# Mutating a nanobody against a Mycena rosella Orf172 domain protein

The starting design was a 113-residue nanobody directed at the bacteriophage T5 Orf172 DNA-binding domain-containing protein of Mycena rosella, possibly just one domain of it. All structures and effects on binding here are estimates from structure prediction, and none was measured.

Target sequence: MTYDQARLTRAILAPLSLSDCPGEIYAYWDRCRHLWKYGRSNNSRRRVGQWARQCGISRTDWHPIVWAVPFATKFDRTLHLYLKDMGLWAGRVKCAHHSCHRHHIEMFNIPKADGPILLERLVRKCVRRLGYQASSRRLWLGS

Starting nanobody: QVQLQESGGGLVQPGGSLRLSCAASGTIFSDDGVGWYRQAPGKERELVASIFSRDRPLYAESVEGRFTISRDNVKNTLYLQMNSLKPEDTAMYYCRDIDSDSWGQGTQVTVSS

A model of the two together, with the target as the first chain:
């Protein structure tokens, strides 16, 4: 049917990259563009600080739950291909911060209220299709 | 292996309503990843509404508050209630089950004054 389904199937069936390792899948809201970013990191708490400094992303725009996964590259690629196949990819977008010239390519057209639940649903779908485990972690206990 | 058939499209005036139906046969709809897409002439196919959890639909911003997706697991049927229709909603509407990559043939919705 679509080239995206063929790419998704190939990504699911492909062997793990030799450099793949445990990590976390995180989500934050871009209030300027009204888009969600779903990304990966080996240390999401540190990533929160980095994006606050570099791109002005407020700590309060982060969903406080991240998903620990055994193969972060595999999960991230599979999750992003699902989102693209759903038609939710926003394309390449320029960073909103005035001093940043980066483009973001992992941004998605998902309403603000739906971002966290869609992430959870997609992680569960990836667990089912890939056969690996995932667990949730809270980034911090309060604020 | 799931076979999908849409119905309920037609010509309607702005502000009107339509209800689309998508009957599934051969097997049942997947538990999640079922939804409605649309394609206007000269545009890319876009997601309109999806059920990605038994109890939580997802909507495109352009239809939020006007459209309602629902499913009937006994009848194995997916619905899209479309209210307050606008000329911009004119498109071919497709039902999809993402896990099986199954599409219906589409039903035309035309909103014209």

Residues are numbered sequentially along each chain, not by an antibody scheme, and all mutations are in the nanobody.

The nanobody sat on a largely helical surface. Its CDR1 residue Asp32 and CDR3 residue Asp99 formed salt bridges with target Lys125. In CDR2, Phe52 lay against target Leu118 and Leu58 against target Pro111, while Arg56 paired with target Asp114 and rested on Ile117. In CDR3, Arg96 engaged target Asp85, Ile98 touched target Met86 and Gln5, and Asp101 also met Gln5. Framework Tyr37 hydrogen-bonded to the target's Met86 backbone.

Each round was compared with the reference, the best design up to that point.

## Round 1: S53P

S53P, in CDR2, was expected to reduce affinity sharply. Ser53 had only grazed target Arg121, yet the proline variant could not be placed reliably on the target. Proline restricts the backbone and lacks an amide hydrogen, so it may have distorted the loop.

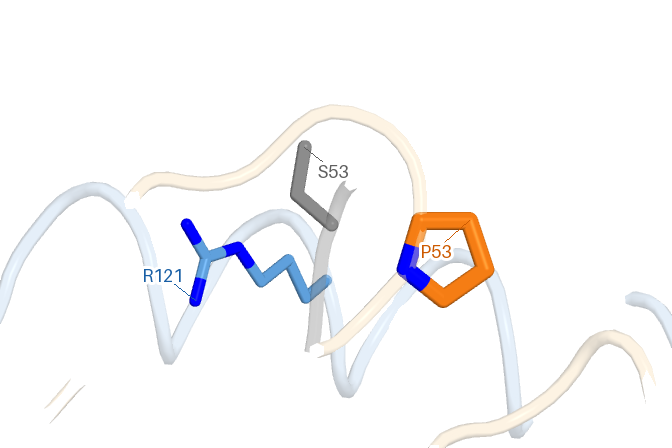
S53P overlaid on the earlier pose near target Arg121, with the old side chain gray, the new one orange and target residues blue. Here and below, any dashes link polar atoms that lie close in one sampled model; the description keeps to bonds found in a majority of the models.

## Round 2: D101S

A large loss of affinity was predicted for D101S in CDR3. Asp101 had rested against target Gln5, and with the smaller, neutral serine the binding mode became uncertain. That modest contact hardly explains so large an effect.

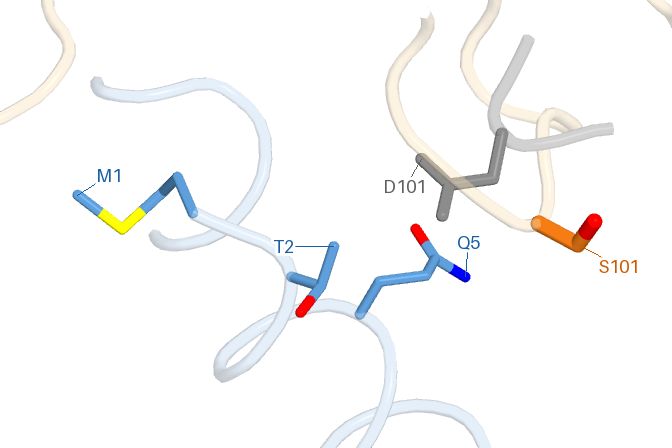
D101S beside target Met1, Thr2 and Gln5.

## Round 3: R56D + Y59T

Together, the CDR2 mutations R56D + Y59T were expected to reduce affinity greatly. No dependable pose emerged. Arg56 had paired with target Asp114 and covered Ile117, whereas Tyr59 had no consistent contact. An aspartate facing Asp114 could be repelled, although neither mutation was tried alone.

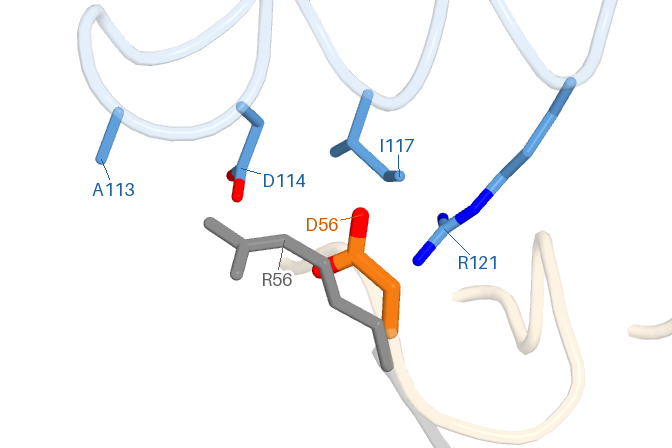
R56D overlaid on the earlier pose, with target Asp114, Ile117 and Arg121.

## Round 4: S53D

S53D was expected to enhance affinity, and it became the reference. Where serine had merely brushed target Arg121, aspartate lay against it and formed a salt bridge. Nanobody Tyr37 also gained side-chain contact with target Met86. Supplying a partner for the nearby positive charge probably accounted for the gain.

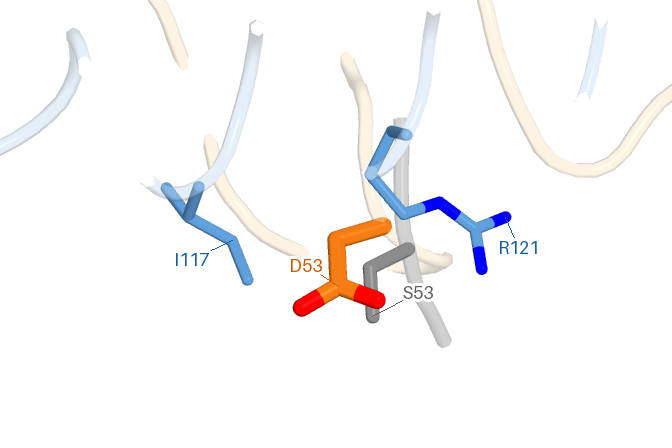
S53D beside target Ile117 and Arg121.

## Round 5: I98Q

Predicted affinity rose substantially with I98Q in CDR3, which joined Asp53 in the reference. Ile98 had nestled against target Tyr82 and Met86. Glutamine hydrogen-bonded to target Asp85 and the Tyr82 backbone, while its own backbone bonded to target Gln5. The site looked hydrophobic, but apparently offered polar partners that isoleucine's side chain could not use.

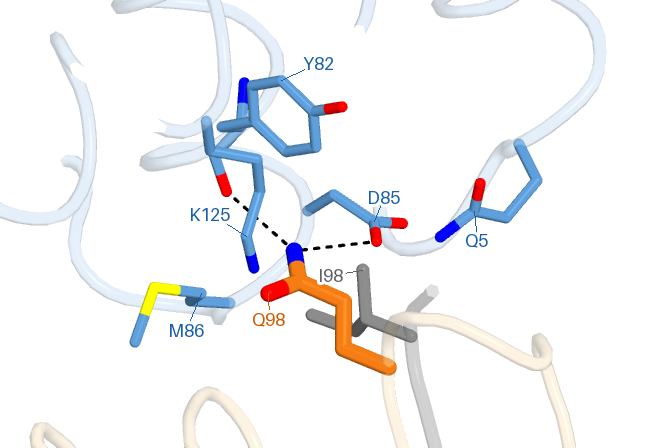
I98Q among target Gln5, Tyr82, Asp85, Met86 and Lys125.

## Round 6: F52Y + D53S

The CDR2 pair F52Y + D53S was expected to reduce affinity severely. In the reference, Phe52 covered target Asp114, Ile117 and Leu118, and Asp53 paired with target Arg121. The variant had no trustworthy pose. Returning to serine undid the gain of round 4, but the tyrosine's share could not be judged from this round.

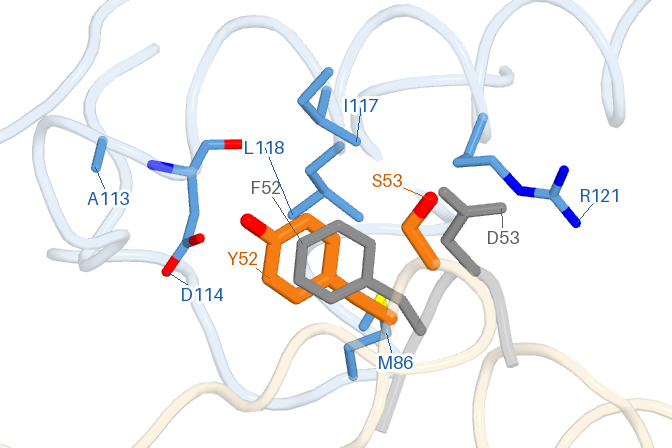
F52Y + D53S overlaid on the earlier pose, with target Asp114, Ile117, Leu118 and Arg121.

## Round 7: D99Y + D101G

For D99Y + D101G in CDR3, the expectation was a steep reduction in affinity. Tyr99 lost the salt bridge to target Lys125, making a backbone hydrogen bond to target Gln5 instead, and Gly101 scarcely reached Gln5.

Other contacts moved too. Nanobody Asp32, which paired with target Arg121 in the reference, switched to Lys125. Phe52 slid from target Asp114 toward Arg121, Leu58 left target Pro111, and Arg96 met target Tyr3. Removing either aspartate could have triggered this rearrangement.

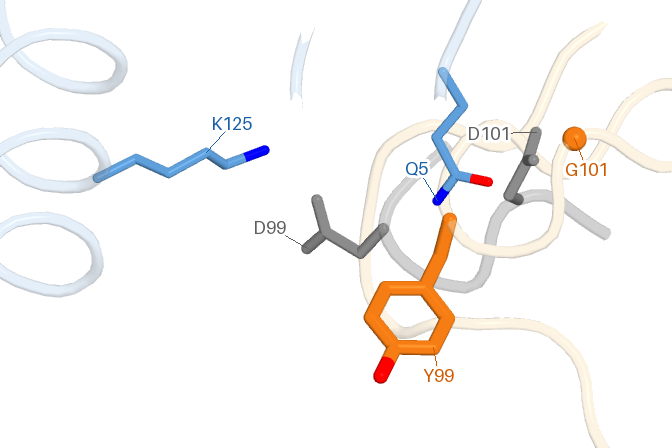
D99Y + D101G with target Gln5 and Lys125.

## Round 8: F52Y

On its own, F52Y was expected to reduce affinity. The ring kept target Leu118 but exchanged Asp114 and Ile117 for Arg121, suggesting that the added hydroxyl fitted poorly in this mostly nonpolar patch. The milder loss than in round 6 implied that removing Asp53 had added to the damage there.

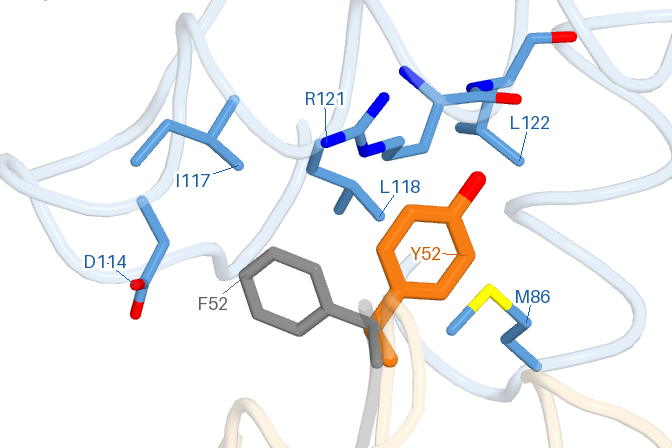
F52Y near target Asp114, Ile117, Leu118 and Arg121.

## Round 9: Q98Y + D101E

Affinity was predicted to fall heavily with Q98Y + D101E in CDR3. The complex could not be modelled with confidence. Gln98 had hydrogen-bonded to target Gln5, Tyr82 and Asp85, and Asp101 had leaned on Gln5. A bulky ring may not fit where the amide did, though the glutamate could also have contributed.

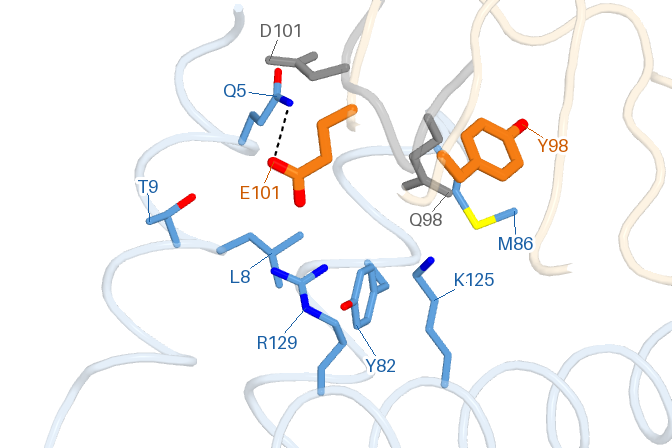
Q98Y + D101E with target Gln5, Tyr82, Met86, Lys125 and Arg129.

## Round 10: R96H

R96H, in CDR3, was expected to reduce affinity markedly. Arg96 had held target Asp85 through both a salt bridge and a hydrogen bond to its backbone. Histidine, shorter and mostly uncharged, made no lasting contact. The pose shifted, and framework Tyr37 and Arg45 lost their hold on target Tyr3, so the arginine seemed to anchor this whole side.

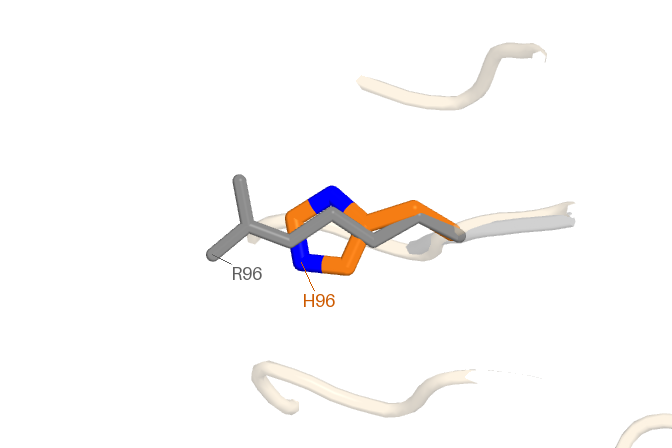
R96H with the old binder overlaid on the new pose, where no target residue is near enough to draw.

## Round 11: D32E + G33F

An enhancement of affinity was expected from D32E + G33F in CDR1, and both were carried forward with Asp53 and Gln98. The longer Glu32 kept the salt bridge to target Arg121 and reached Arg128 as well. Gly33 had made no regular contact, whereas Phe33 settled against target Met86 and Leu88. Nanobody Gln98 gained contact with Met86 and gave up its bond to the Tyr82 backbone. Added charge pairing and hydrophobic burial were both plausible causes, and the round did not separate them.

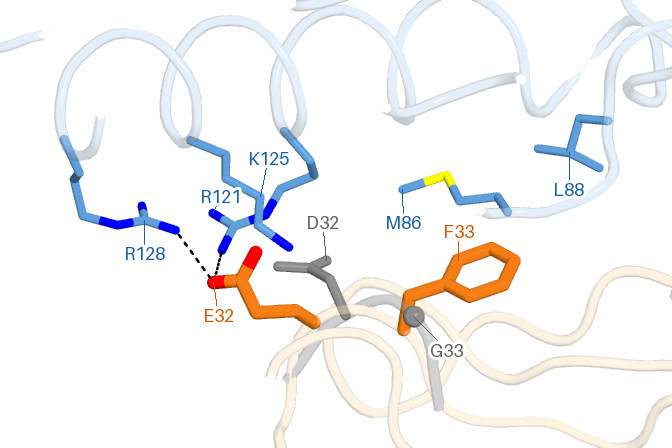
D32E + G33F with target Met86, Leu88, Arg121, Lys125 and Arg128.

## Round 12: P57Y

With P57Y in CDR2, affinity was expected to decline. Both proline and tyrosine only skimmed target Asp114, and nanobody Gln98 even regained its bond to the target's Tyr82 backbone. The contacts did not explain the loss; proline may have helped shape the loop.

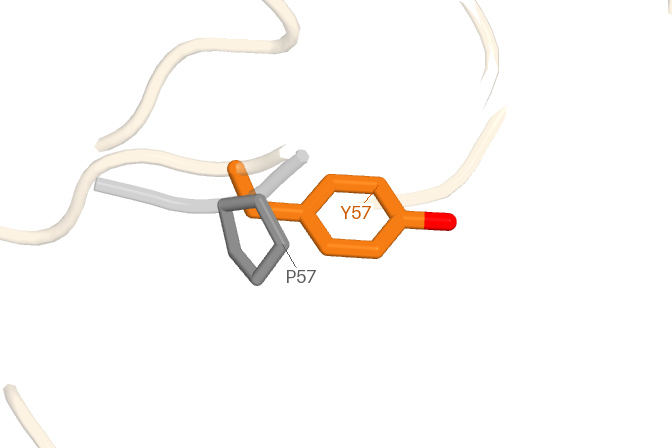
P57Y, with no target residue near enough to draw.

## Round 13: F33N + F52S

F33N + F52S, spanning CDR1 and CDR2, was expected to reduce affinity drastically. No convincing pose remained. Phe33 had covered target Met86 and Leu88, and Phe52 the patch around target Ile117 and Leu118. Smaller polar residues presumably left these surfaces uncovered, though their separate costs were unknown.

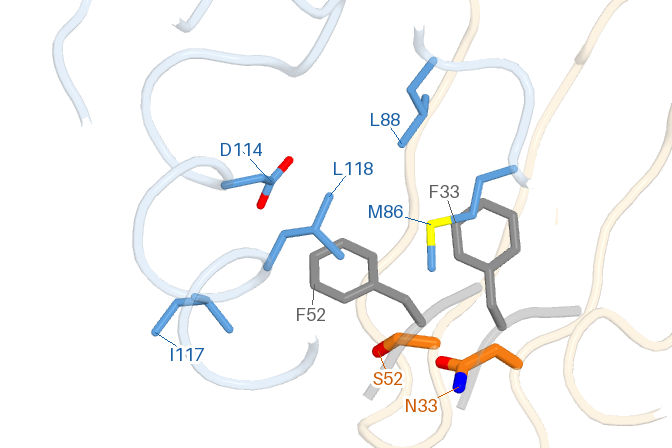
F33N + F52S overlaid on the earlier pose, with target Met86, Leu88, Ile117 and Leu118.

## Round 14: F33W + R96P

The prediction for F33W + R96P, in CDR1 and CDR3, was a major drop in affinity. The nanobody's placement became unreliable. Tryptophan enlarged the ring facing target Met86 and Leu88, while proline removed the charged link to target Asp85. Given round 10, losing Arg96 may have been enough, leaving tryptophan's suitability open.

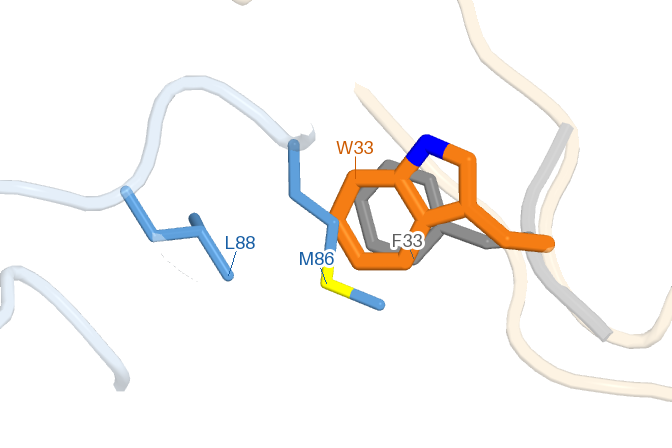
F33W overlaid on the earlier pose, with target Met86 and Leu88.

## Round 15: Q98N + D101E

Q98N + D101E was expected to reduce affinity. Asn98 stayed against target Met86 but lost the hydrogen bonds to Asp85 and Gln5, bonding to target Lys125 instead. Glu101 kept target Gln5 and added a salt bridge to Arg129. The shorter amide may have cost more than the new bridge repaid, but the effects were not isolated.

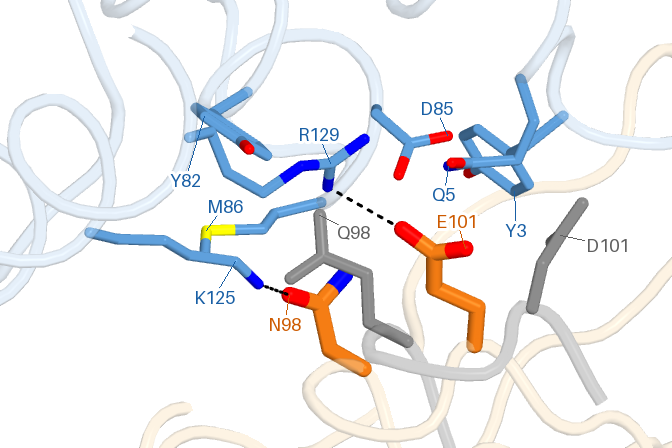
Q98N + D101E with target Gln5, Asp85, Met86, Lys125 and Arg129.

## Round 16: F52M

Reduced affinity was also the prediction for F52M. Methionine retained target Leu118 but lost Asp114 and Ile117, and nanobody Glu32 no longer paired with target Arg121. Together with the tyrosine result, this suggested that the patch suited a flat, wholly nonpolar ring.

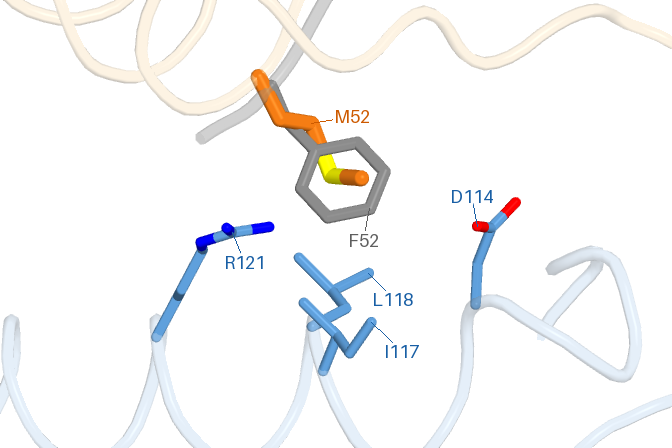
F52M with target Asp114, Ile117, Leu118 and Arg121.

## The final design

The best design came from round 11 and carried D32E + G33F + S53D + I98Q. Its interface was modelled confidently, and its expected affinity was far above that of the start.

Final nanobody: QVQLQESGGGLVQPGGSLRLSCAASGTIFSDEFVGWYRQAPGKERELVASIFDRDRPLYAESVEGRFTISRDNVKNTLYLQMNSLKPEDTAMYYCRDQDSDSWGQGTQVTVSS

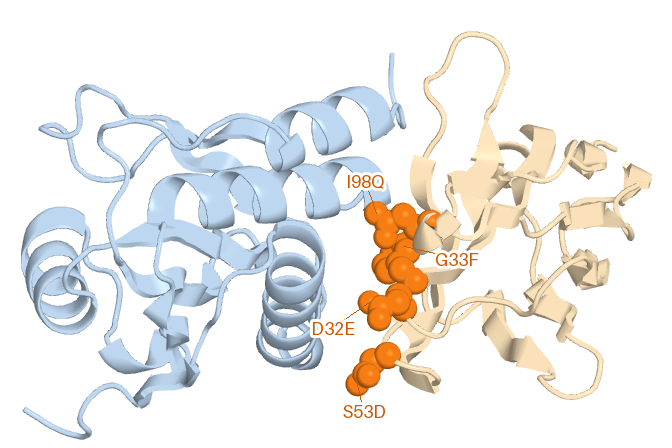
The final complex, with the target pale blue, the nanobody pale orange and the side chains that differ from the start as orange spheres.

## What this target wants from a binder

The predictions favored acidic side chains facing the target's basic stretch: binder Asp53 at Arg121, Glu32 at Arg121 and Arg128, and Asp99 at Lys125. At target Asp85 they favored long hydrogen-bond donors, binder Arg96 and Gln98. The nonpolar patches suited phenylalanine, with binder Phe52 over Ile117 and Leu118, and Phe33 over Met86 and Leu88. Support for positions 32, 33 and 99 came only from paired mutations.

Around this core, binder Tyr37, Arg45 and Trp103 met target Tyr3, while Leu47 and Leu58 met target Leu88. Binder Arg56 rested on target Ile117, and Asp101 on target Gln5.

The predictions argued against proline at binder position 53, tyrosine or methionine at 52, tyrosine at 57, histidine at 96 and serine at 101. Paired mutations also cautioned against an acid at 56, a shorter or aromatic residue at 98, and stripping the charges from 99 and 101.